Biochemist: The target is a DUF3006 domain-containing protein from Bacillota: MHTGIIDRFENRFAIIEYKDGSTKVMKKTRLPSDAQIGDQLFFHDDHSITIDTMGTAQLKKEIDTLADDLFEE

The starting nanobody is: QVQLVESGGGLVQAGGSLRLSCAASGRTSSIYVAGWFRQAPGKEREFVAVVWLGSGTTDYAHSVKGRFTISRDNAKNTVYLQMNSLKPEDTAVYYCAVLARSSLGKIEAYWGQGTQVTVSS

The two are predicted to dock like this:
């Protein structure tokens, strides 16, 4: 099992960024139907893909903290 | 490494409009948040606008709310600032900034070099 983040969608494809900074292109139909840009994903050994809800929330908190500190009046 | 280049600045009459662009280039990782700042001569740099690229949530400095709109294209490679009803006090160098993942895996801020906006009365 490994993890990646949905970077963006292009047409029928999703661009996934892995922890090592590399990217991979895959069809959107491979992803959970509720997957969104910024979601962290689990890539399971049986080739299934699920949303890492806790990891997604942790990343969002880190980004929000940095953004609130940087982009303030 | 993300490189940011602003464009679209220039001289405009009060009441006019300009659209600034910030293009990300080079080998880019995920960009999570993008925003604009400005700095007038003799003043500190100030926040203007920000957008979270995942949610689309935006926020603005009070002085520009209702006049400026931040947006981006679907490919995440360009961020825009539409500036309407421009006033002489909007005169400044405008900088774009993003939060993006570095090659070492950290989320860091990256800055452009700036584009001059001059609003004449």
């Amino acid at each position: 099992m490994h993890t990646g983040i949905i970077d963006r969608f292009e047409n029928r494809f999703a661009i996934i960024e892995y922890k090592d900074g590399s990217t991979k292109v895959m069809k959107k139909t491979r992803l959970p139907s509720d997957a969104q840009i910024g979601d962290q994903l689990f890539f399971h050994d049986d080739h299934s893909i699920t949303i890492d809800t806790m990891g997604t929330a942790q990343l969002k908190k880190e980004i929000d903290t940095l953004a609130d500190d940087l982009f303030e009046e | 490494q993300v490189q940011l280049v602003e464009s679209g600045g220039g001289l405009v009459q009060a009441g006019g409009s300009l659209r600034l662009s910030c293009a990300a280039s080079g080998r880019t990782s995920s960009i999570y948040v993008a925003g604009w700042f400005r700095q007038a001569p003799g003043k500190e740099r100030e926040f203007v606008a920000v957008v979270w690229l995942g949610s689309g949530t935006t926020d603005y400095a009070h002085s520009v709310k209702g006049r400026f709109t931040i947006s981006r294209d679907n490919a995440k490679n360009t961020v825009y600032l539409q500036m309407n009803s421009l006033k002489p006090e909007d005169t400044a160098v405008y900088y774009c900034a993003v939060l993006a993942r570095s090659s070492l895996g950290k989320i860091e801020a990256y800055w452009g070099q700036g584009t001059q906006v001059t609003v004449s009365s």

Structural biologist: All structures and binding outcomes here are computed, not measured.

Biochemist: Numbering each chain sequentially, the first step gives the binder tyrosine in place of Ser30, arginine in place of Val33 and valine in place of Leu99. Ser30 hydrogen-bonds to target Asp7; the others both contact target Ala67 and Phe71. Keep, cut, or indifferent?

Structural biologist: Cut; predicted binding worsens greatly. No reliable pose emerges. Arginine may suit that hydrophobic patch poorly.

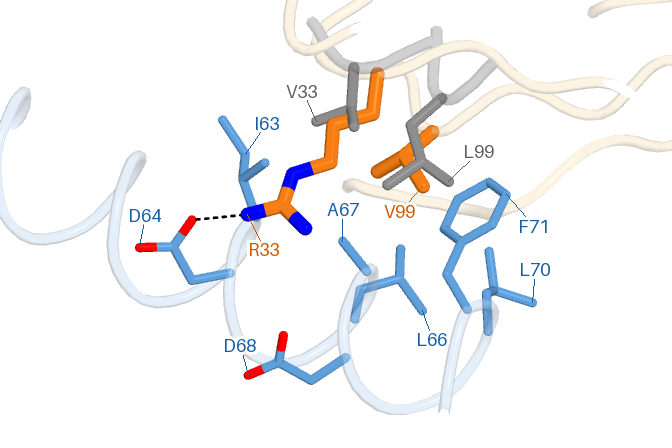
Valine in place of Leu99 and arginine in place of Val33 near target Ala67 and Phe71, with old side chains gray, new ones orange and target residues blue. Dashes in these pictures mark polar contacts in a single prediction; the discussion ignores those that don't recur across predictions.

Biochemist: Does tyrosine in place of Ser30, with glutamine in place of Ala34, make a better binder? Ser30 bonds to target Asp7; Ala34 grazes target Phe71.

Structural biologist: No, a far worse one is predicted, with no dependable placement. Either larger side chain might cause crowding.

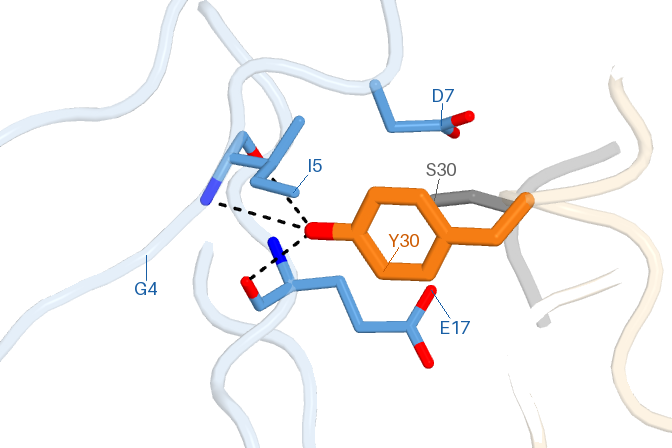
Tyrosine in place of Ser30, near target Asp7 and Glu17.

Biochemist: Take alanine in place of Ser29, glutamine in place of Leu99 and threonine in place of Ala109. Leu99 lies against the target helix; Ser29 and Ala109 brush target Glu17 and Leu70, respectively. How does affinity change?

Structural biologist: It probably falls sharply. The pose is uncertain, but polar glutamine plausibly mismatches the helix's hydrophobic face.

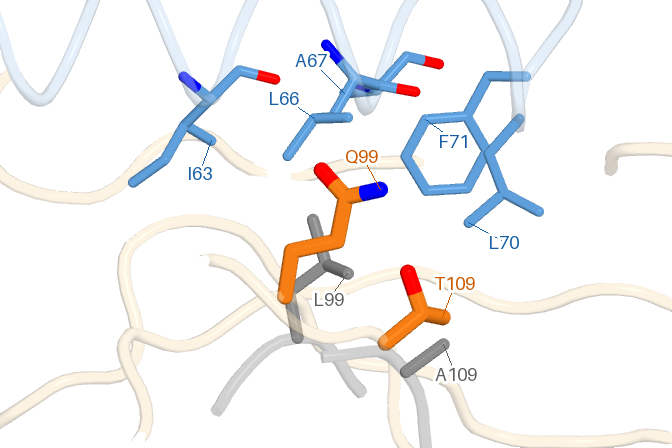
Glutamine in place of Leu99 and threonine in place of Ala109, near target Leu66 and Leu70.

Biochemist: Give me a call on alanine in place of Val50 and lysine in place of Arg101. Val50 contacts target Phe71; Arg101 skims target Ile5 and Leu59.

Structural biologist: Cut; modelled binding is much weaker, without a trustworthy pose. Alanine may leave target Phe71 poorly covered.

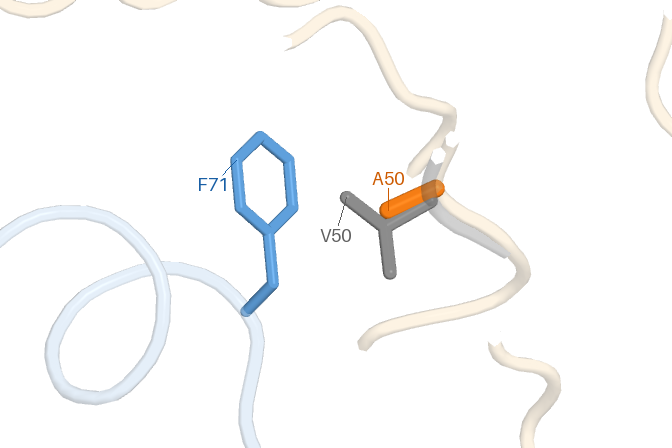
Alanine in place of Val50, overlaid on the parent's pose beside target Phe71.

Biochemist: Do alanine in place of Ser30 and arginine in place of Tyr32 improve the binder? Ser30 bonds to target Asp7; Tyr32 rests on target Leu59 and Ile63.

Structural biologist: No, the prediction is far worse. Placement is unresolved; losing a hydrogen bond or adding charge beside hydrophobic residues could each hurt.

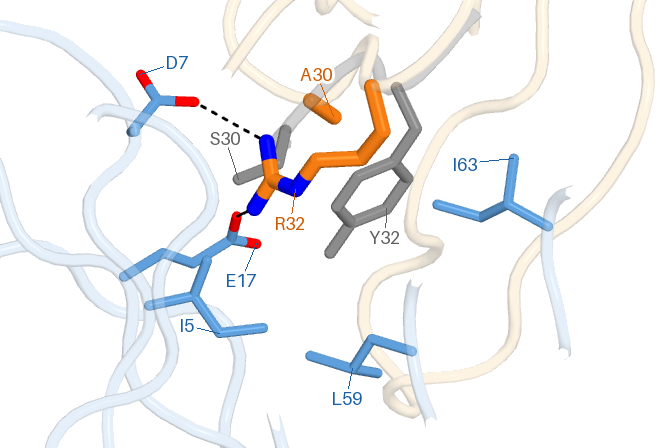
Arginine in place of Tyr32 and alanine in place of Ser30, near target Asp7 and Ile63.

Biochemist: In CDR3, how do valine in place of Leu99, isoleucine in place of Leu104 and valine in place of Ile107 change affinity? Leu99 and Ile107 line the target helix; Leu104 has no stable partner.

Structural biologist: They probably raise it, and this becomes the parent sequence. Both valines retain part of the helix packing, and Ile104 reaches target Lys19. Binder Ala97 now meets target Phe71, while Arg101 contacts target Ile5 and salt-bridges Asp7. Smaller side chains may let the loop settle closer.

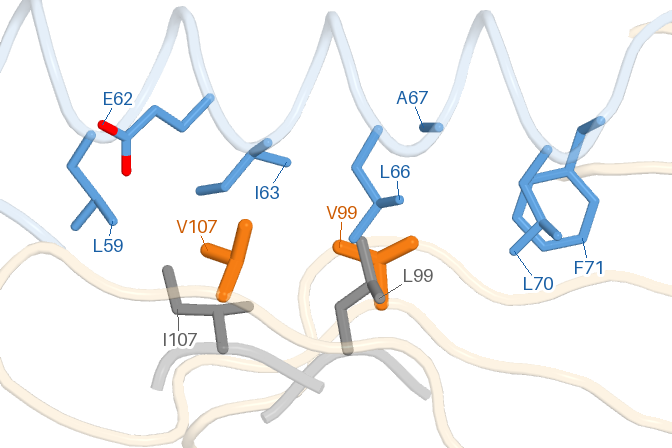
Valines in place of Leu99 and Ile107, near target Ile63, Leu66 and Ala67.

Biochemist: Next come glycine in place of Ala34, valine in place of Ile104 and isoleucine in place of Gly105. Ile104 contacts target Lys19; Ala34 grazes target Phe71, and Gly105 target Leu59 and Glu62. Your call?

Structural biologist: Keep; predicted binding improves, and all three carry forward. Val104 spreads across target Gly4, Ile5, Glu17, Tyr18, Lys19 and Gln40, with a backbone hydrogen bond to Gln40. The other two hardly engage, so this grip on the strands is the likeliest explanation, though it isn't isolated.

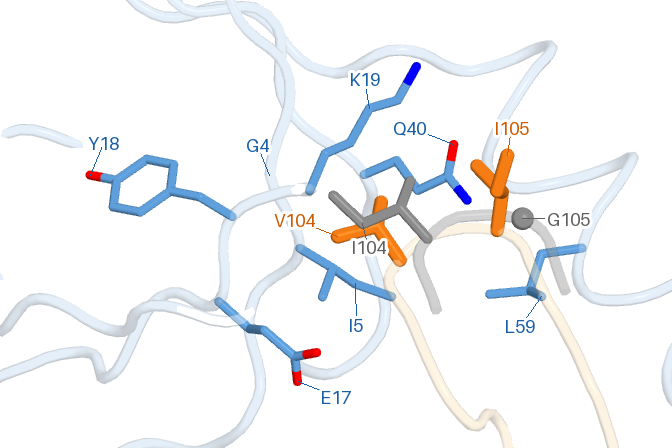
Valine in place of Ile104 and isoleucine in place of Gly105, near target Ile5, Lys19 and Gln40.

Biochemist: Is the binder better with isoleucine in place of Val33 and leucines in place of Val104 and Val107? Val104 sits on the target's strands, the others on its helix.

Structural biologist: No, it is predicted to be much worse, and finds no convincing pose. These sites may not accommodate the combined extra bulk.

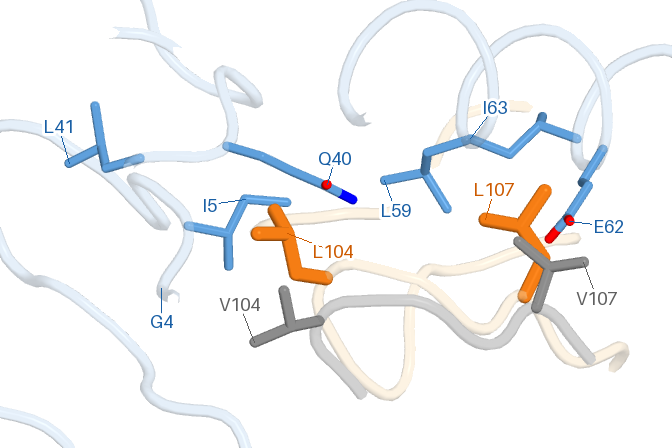
Leucines in place of Val104 and Val107, overlaid on the parent's pose near target Gln40 and Ile63.

Biochemist: Consider glycine in place of Arg27, arginine in place of Ser29 and lysine in place of Ala97. The originals respectively salt-bridge target Glu17, hydrogen-bond to Asp7 and contact Phe71. What happens to affinity?

Structural biologist: It probably drops steeply. Arg29 takes over the salt bridge and Lys97 touches target Leu70 and Phe71, but other binder residues lose contact with target Ile63, Leu70 and Glu73. Lysine's charge may disturb this hydrophobic region, outweighing new hydrogen bonds to target Asp7 and Arg8.

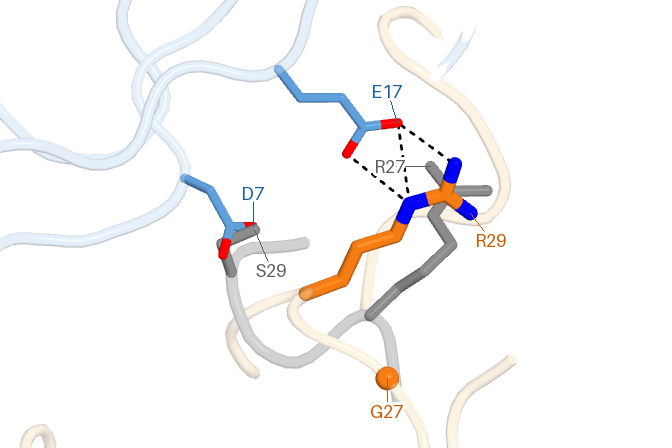
Arginine in place of Ser29 and glycine in place of Arg27 near target Asp7 and Glu17, with the parent overlaid on the new pose.

Biochemist: Keep or cut arginine in place of Ser29, tyrosine in place of Ser103 and alanine in place of Val104? Ser29 bonds to target Asp7, Ser103 brushes target Glu17, and Val104 covers the strands.

Structural biologist: Cut; computed binding worsens greatly. Target Glu17 gets a salt bridge from Arg29 and a backbone hydrogen bond from Ala104, but little from Tyr103. Valine's packing disappears, suggesting alanine is too small.

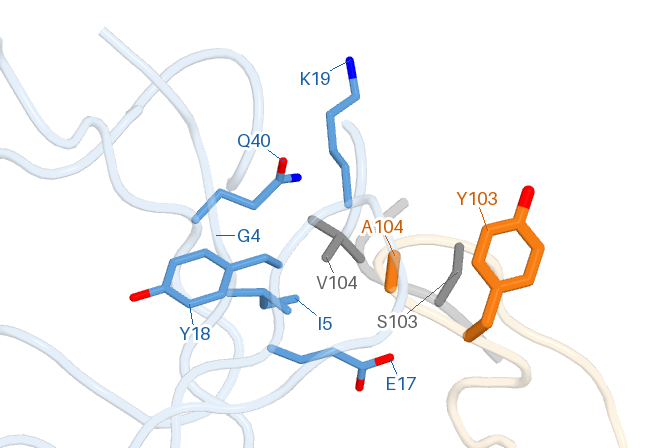
Alanine in place of Val104 and tyrosine in place of Ser103, near target Glu17 and Gln40.

Biochemist: Do methionine in place of Ala97, isoleucine in place of Val99 and tryptophan in place of Val104 help? The originals contact the target's Phe71, helix and strands, respectively.

Structural biologist: No, expect a far worse binder. All three still pack, but Trp104 bonds through backbone to target Glu17 instead of Gln40, and binder Val33 and Phe47 lose contacts. Added bulk may shift the binder.

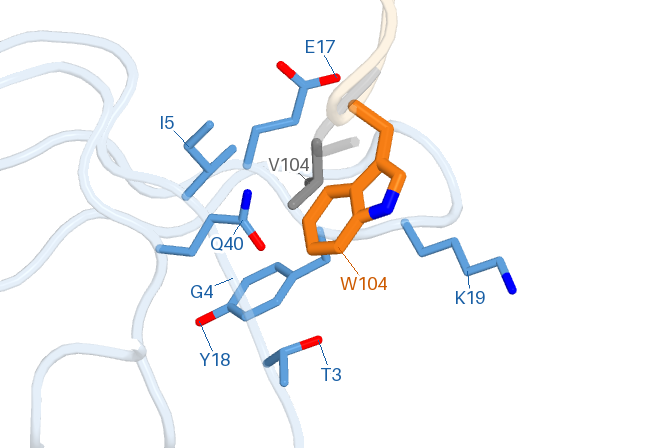
Tryptophan in place of Val104, near target Thr3, Glu17 and Gln40.

Biochemist: How do isoleucine in place of Val104 and aspartate in place of Ile105 change affinity? Val104 covers the strands; Ile105 only skims target Lys19, Gln40, Leu59 and Glu62.

Structural biologist: They probably raise it, giving a new parent sequence. Ile104 reaches target Thr3 and keeps the backbone bond to Gln40, while Asp105 salt-bridges target Lys19. Pairing charges at a nearly idle position plausibly helps, though either mutation could contribute.

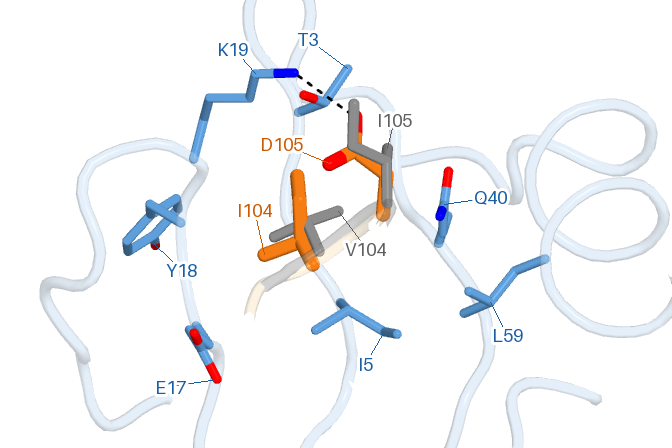
Isoleucine in place of Val104 and aspartate in place of Ile105, near target Thr3, Lys19 and Gln40.

Biochemist: Your call on isoleucine in place of Val33, tryptophan in place of Arg101 and tyrosine in place of Asp105? Val33 contacts target Ala67 and Phe71; Arg101 salt-bridges target Asp7 and Glu17, and Asp105 target Lys19.

Structural biologist: Cut; predicted binding is far weaker, with no credible pose. Neutral aromatics cannot replace those salt bridges, which may explain it.

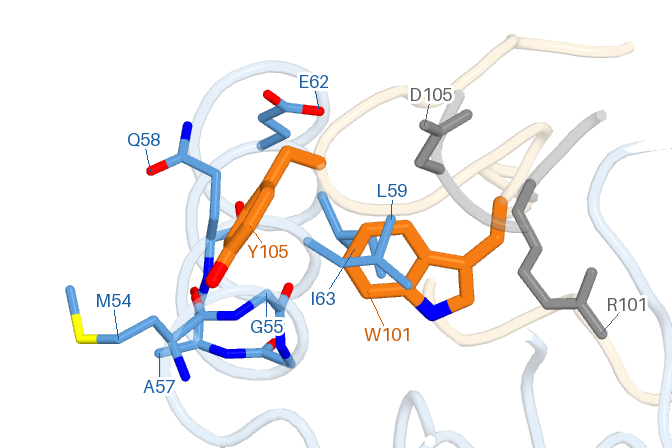
Tryptophan in place of Arg101 and tyrosine in place of Asp105, overlaid on the parent's pose near target Leu59 and Glu62.

Biochemist: Do serine in place of Gly34, threonine in place of Val99 and tyrosine in place of Glu108 make a better binder? Val99 contacts target Ile63, Leu66 and Ala67; the others graze target Phe71 and Leu66, respectively.

Structural biologist: No, a much worse one is modelled. Thr99 keeps target Leu66 and Ala67, and the others remain marginal. Burying a hydroxyl may be costly, but the contacts hardly explain so large a drop.

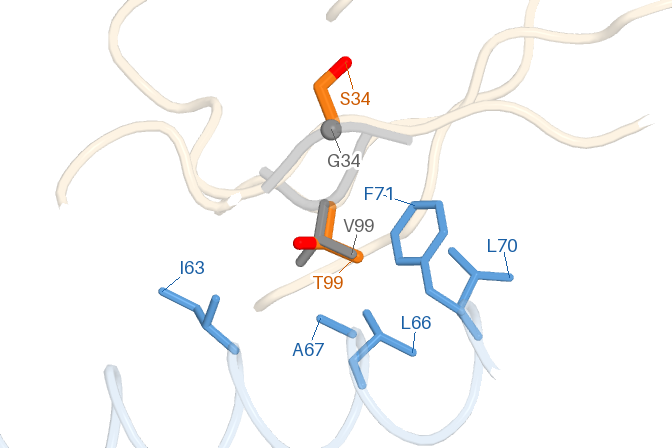
Threonine in place of Val99 and serine in place of Gly34, near target Ile63 and Phe71.

Biochemist: How does affinity respond to lysine in place of Trp52, tyrosine in place of Ser102 and leucine in place of Ile104? Trp52 hydrogen-bonds to target Asp64 and contacts Ala67, Ser102 lacks a steady partner, and Ile104 covers the strands.

Structural biologist: It probably falls greatly. Lys52 scarcely reaches target Asp64, Tyr102 stays unengaged, Leu104 loses target Ile5, Glu17 and Tyr18, and binder Asp105 loses its salt bridge. Both helix and strand contacts seem to suffer.

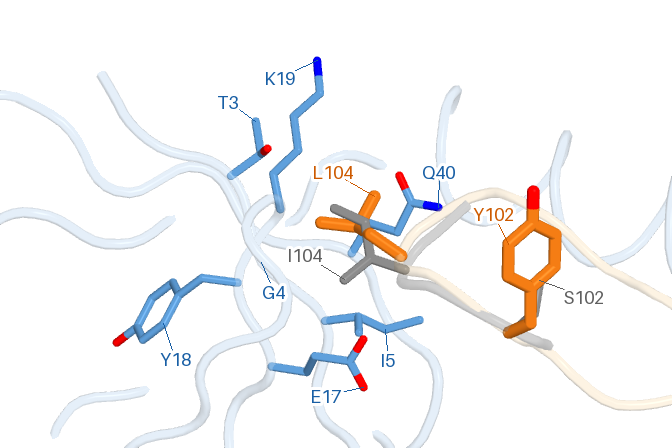
Leucine in place of Ile104 and tyrosine in place of Ser102, near target Ile5, Lys19 and Gln40.

Biochemist: Keep or cut glutamate in place of Val99, on the target helix, with leucine in place of Ile104, on the strands?

Structural biologist: Cut; expected binding is much poorer, and placement is unreliable. Burying a charge against the helix is a plausible cause, though leucine may contribute.

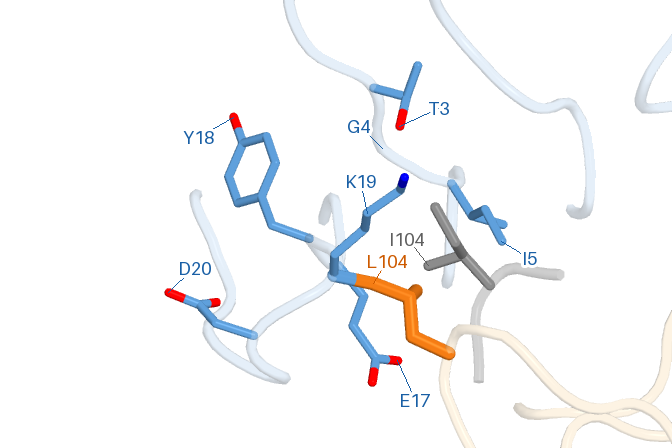
Leucine in place of Ile104, near target Ile5, Tyr18 and Lys19.

Biochemist: Do leucine in place of Val50, asparagine in place of Trp52 and valine in place of Ala109 improve things? Val50 contacts target Phe71, Trp52 holds target Asp64 and Ala67, and Ala109 brushes target Leu66 and Leu70.

Structural biologist: No, predicted binding is far worse. Leu50 keeps its partner and Val109 packs against both target leucines, but Asn52 disengages, and binder Val33, Phe47 and Ala97 lose contacts. Losing tryptophan may outweigh the new packing.

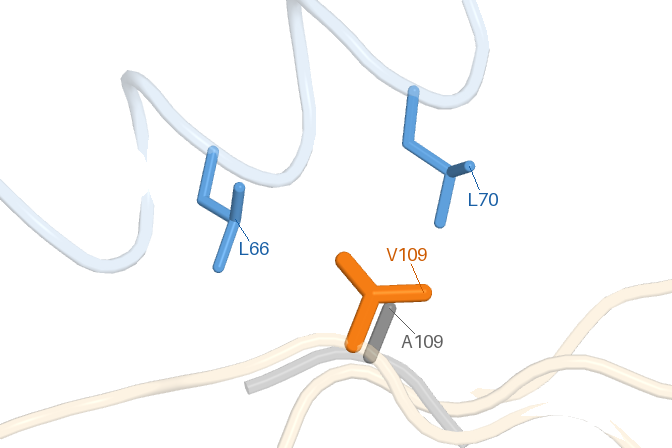
Valine in place of Ala109, near target Leu66 and Leu70.

Biochemist: Which design is best overall?

Structural biologist: The one carrying Gly34, Val99, Ile104, Asp105 and Val107, predicted to bind far better than the start: QVQLVESGGGLVQAGGSLRLSCAASGRTSSIYVGGWFRQAPGKEREFVAVVWLGSGTTDYAHSVKGRFTISRDNAKNTVYLQMNSLKPEDTAVYYCAVVARSSIDKVEAYWGQGTQVTVSS

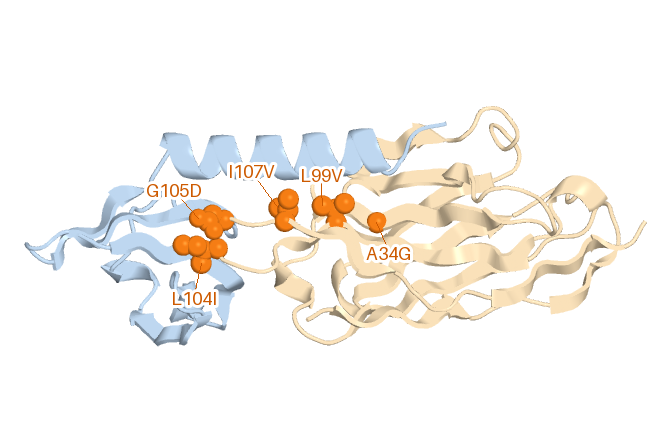
The final complex, with the target pale blue, the binder pale orange and side chains that differ from the start as orange spheres.

Biochemist: What does this target want from a binder?

Structural biologist: The predictions favor hydrophobic cover for its helix and Phe71: compact binder residues at 33, 50, 97, 99 and 107, alongside aromatic Tyr32, Phe37, Phe47, Trp52 and Trp111. On the strands, they favor isoleucine or valine at binder position 104, with a backbone bond to target Gln40. Complementary charges surround it: binder Arg27 and Arg101 against target Glu17, Arg101 also against target Asp7, and binder Asp105 against target Lys19.

They disfavor polar residues at binder position 99, charge or extra bulk in the hydrophobic patch, and replacing Trp52 or Arg101. Because the mutations come in groups, each single-position preference remains an inference.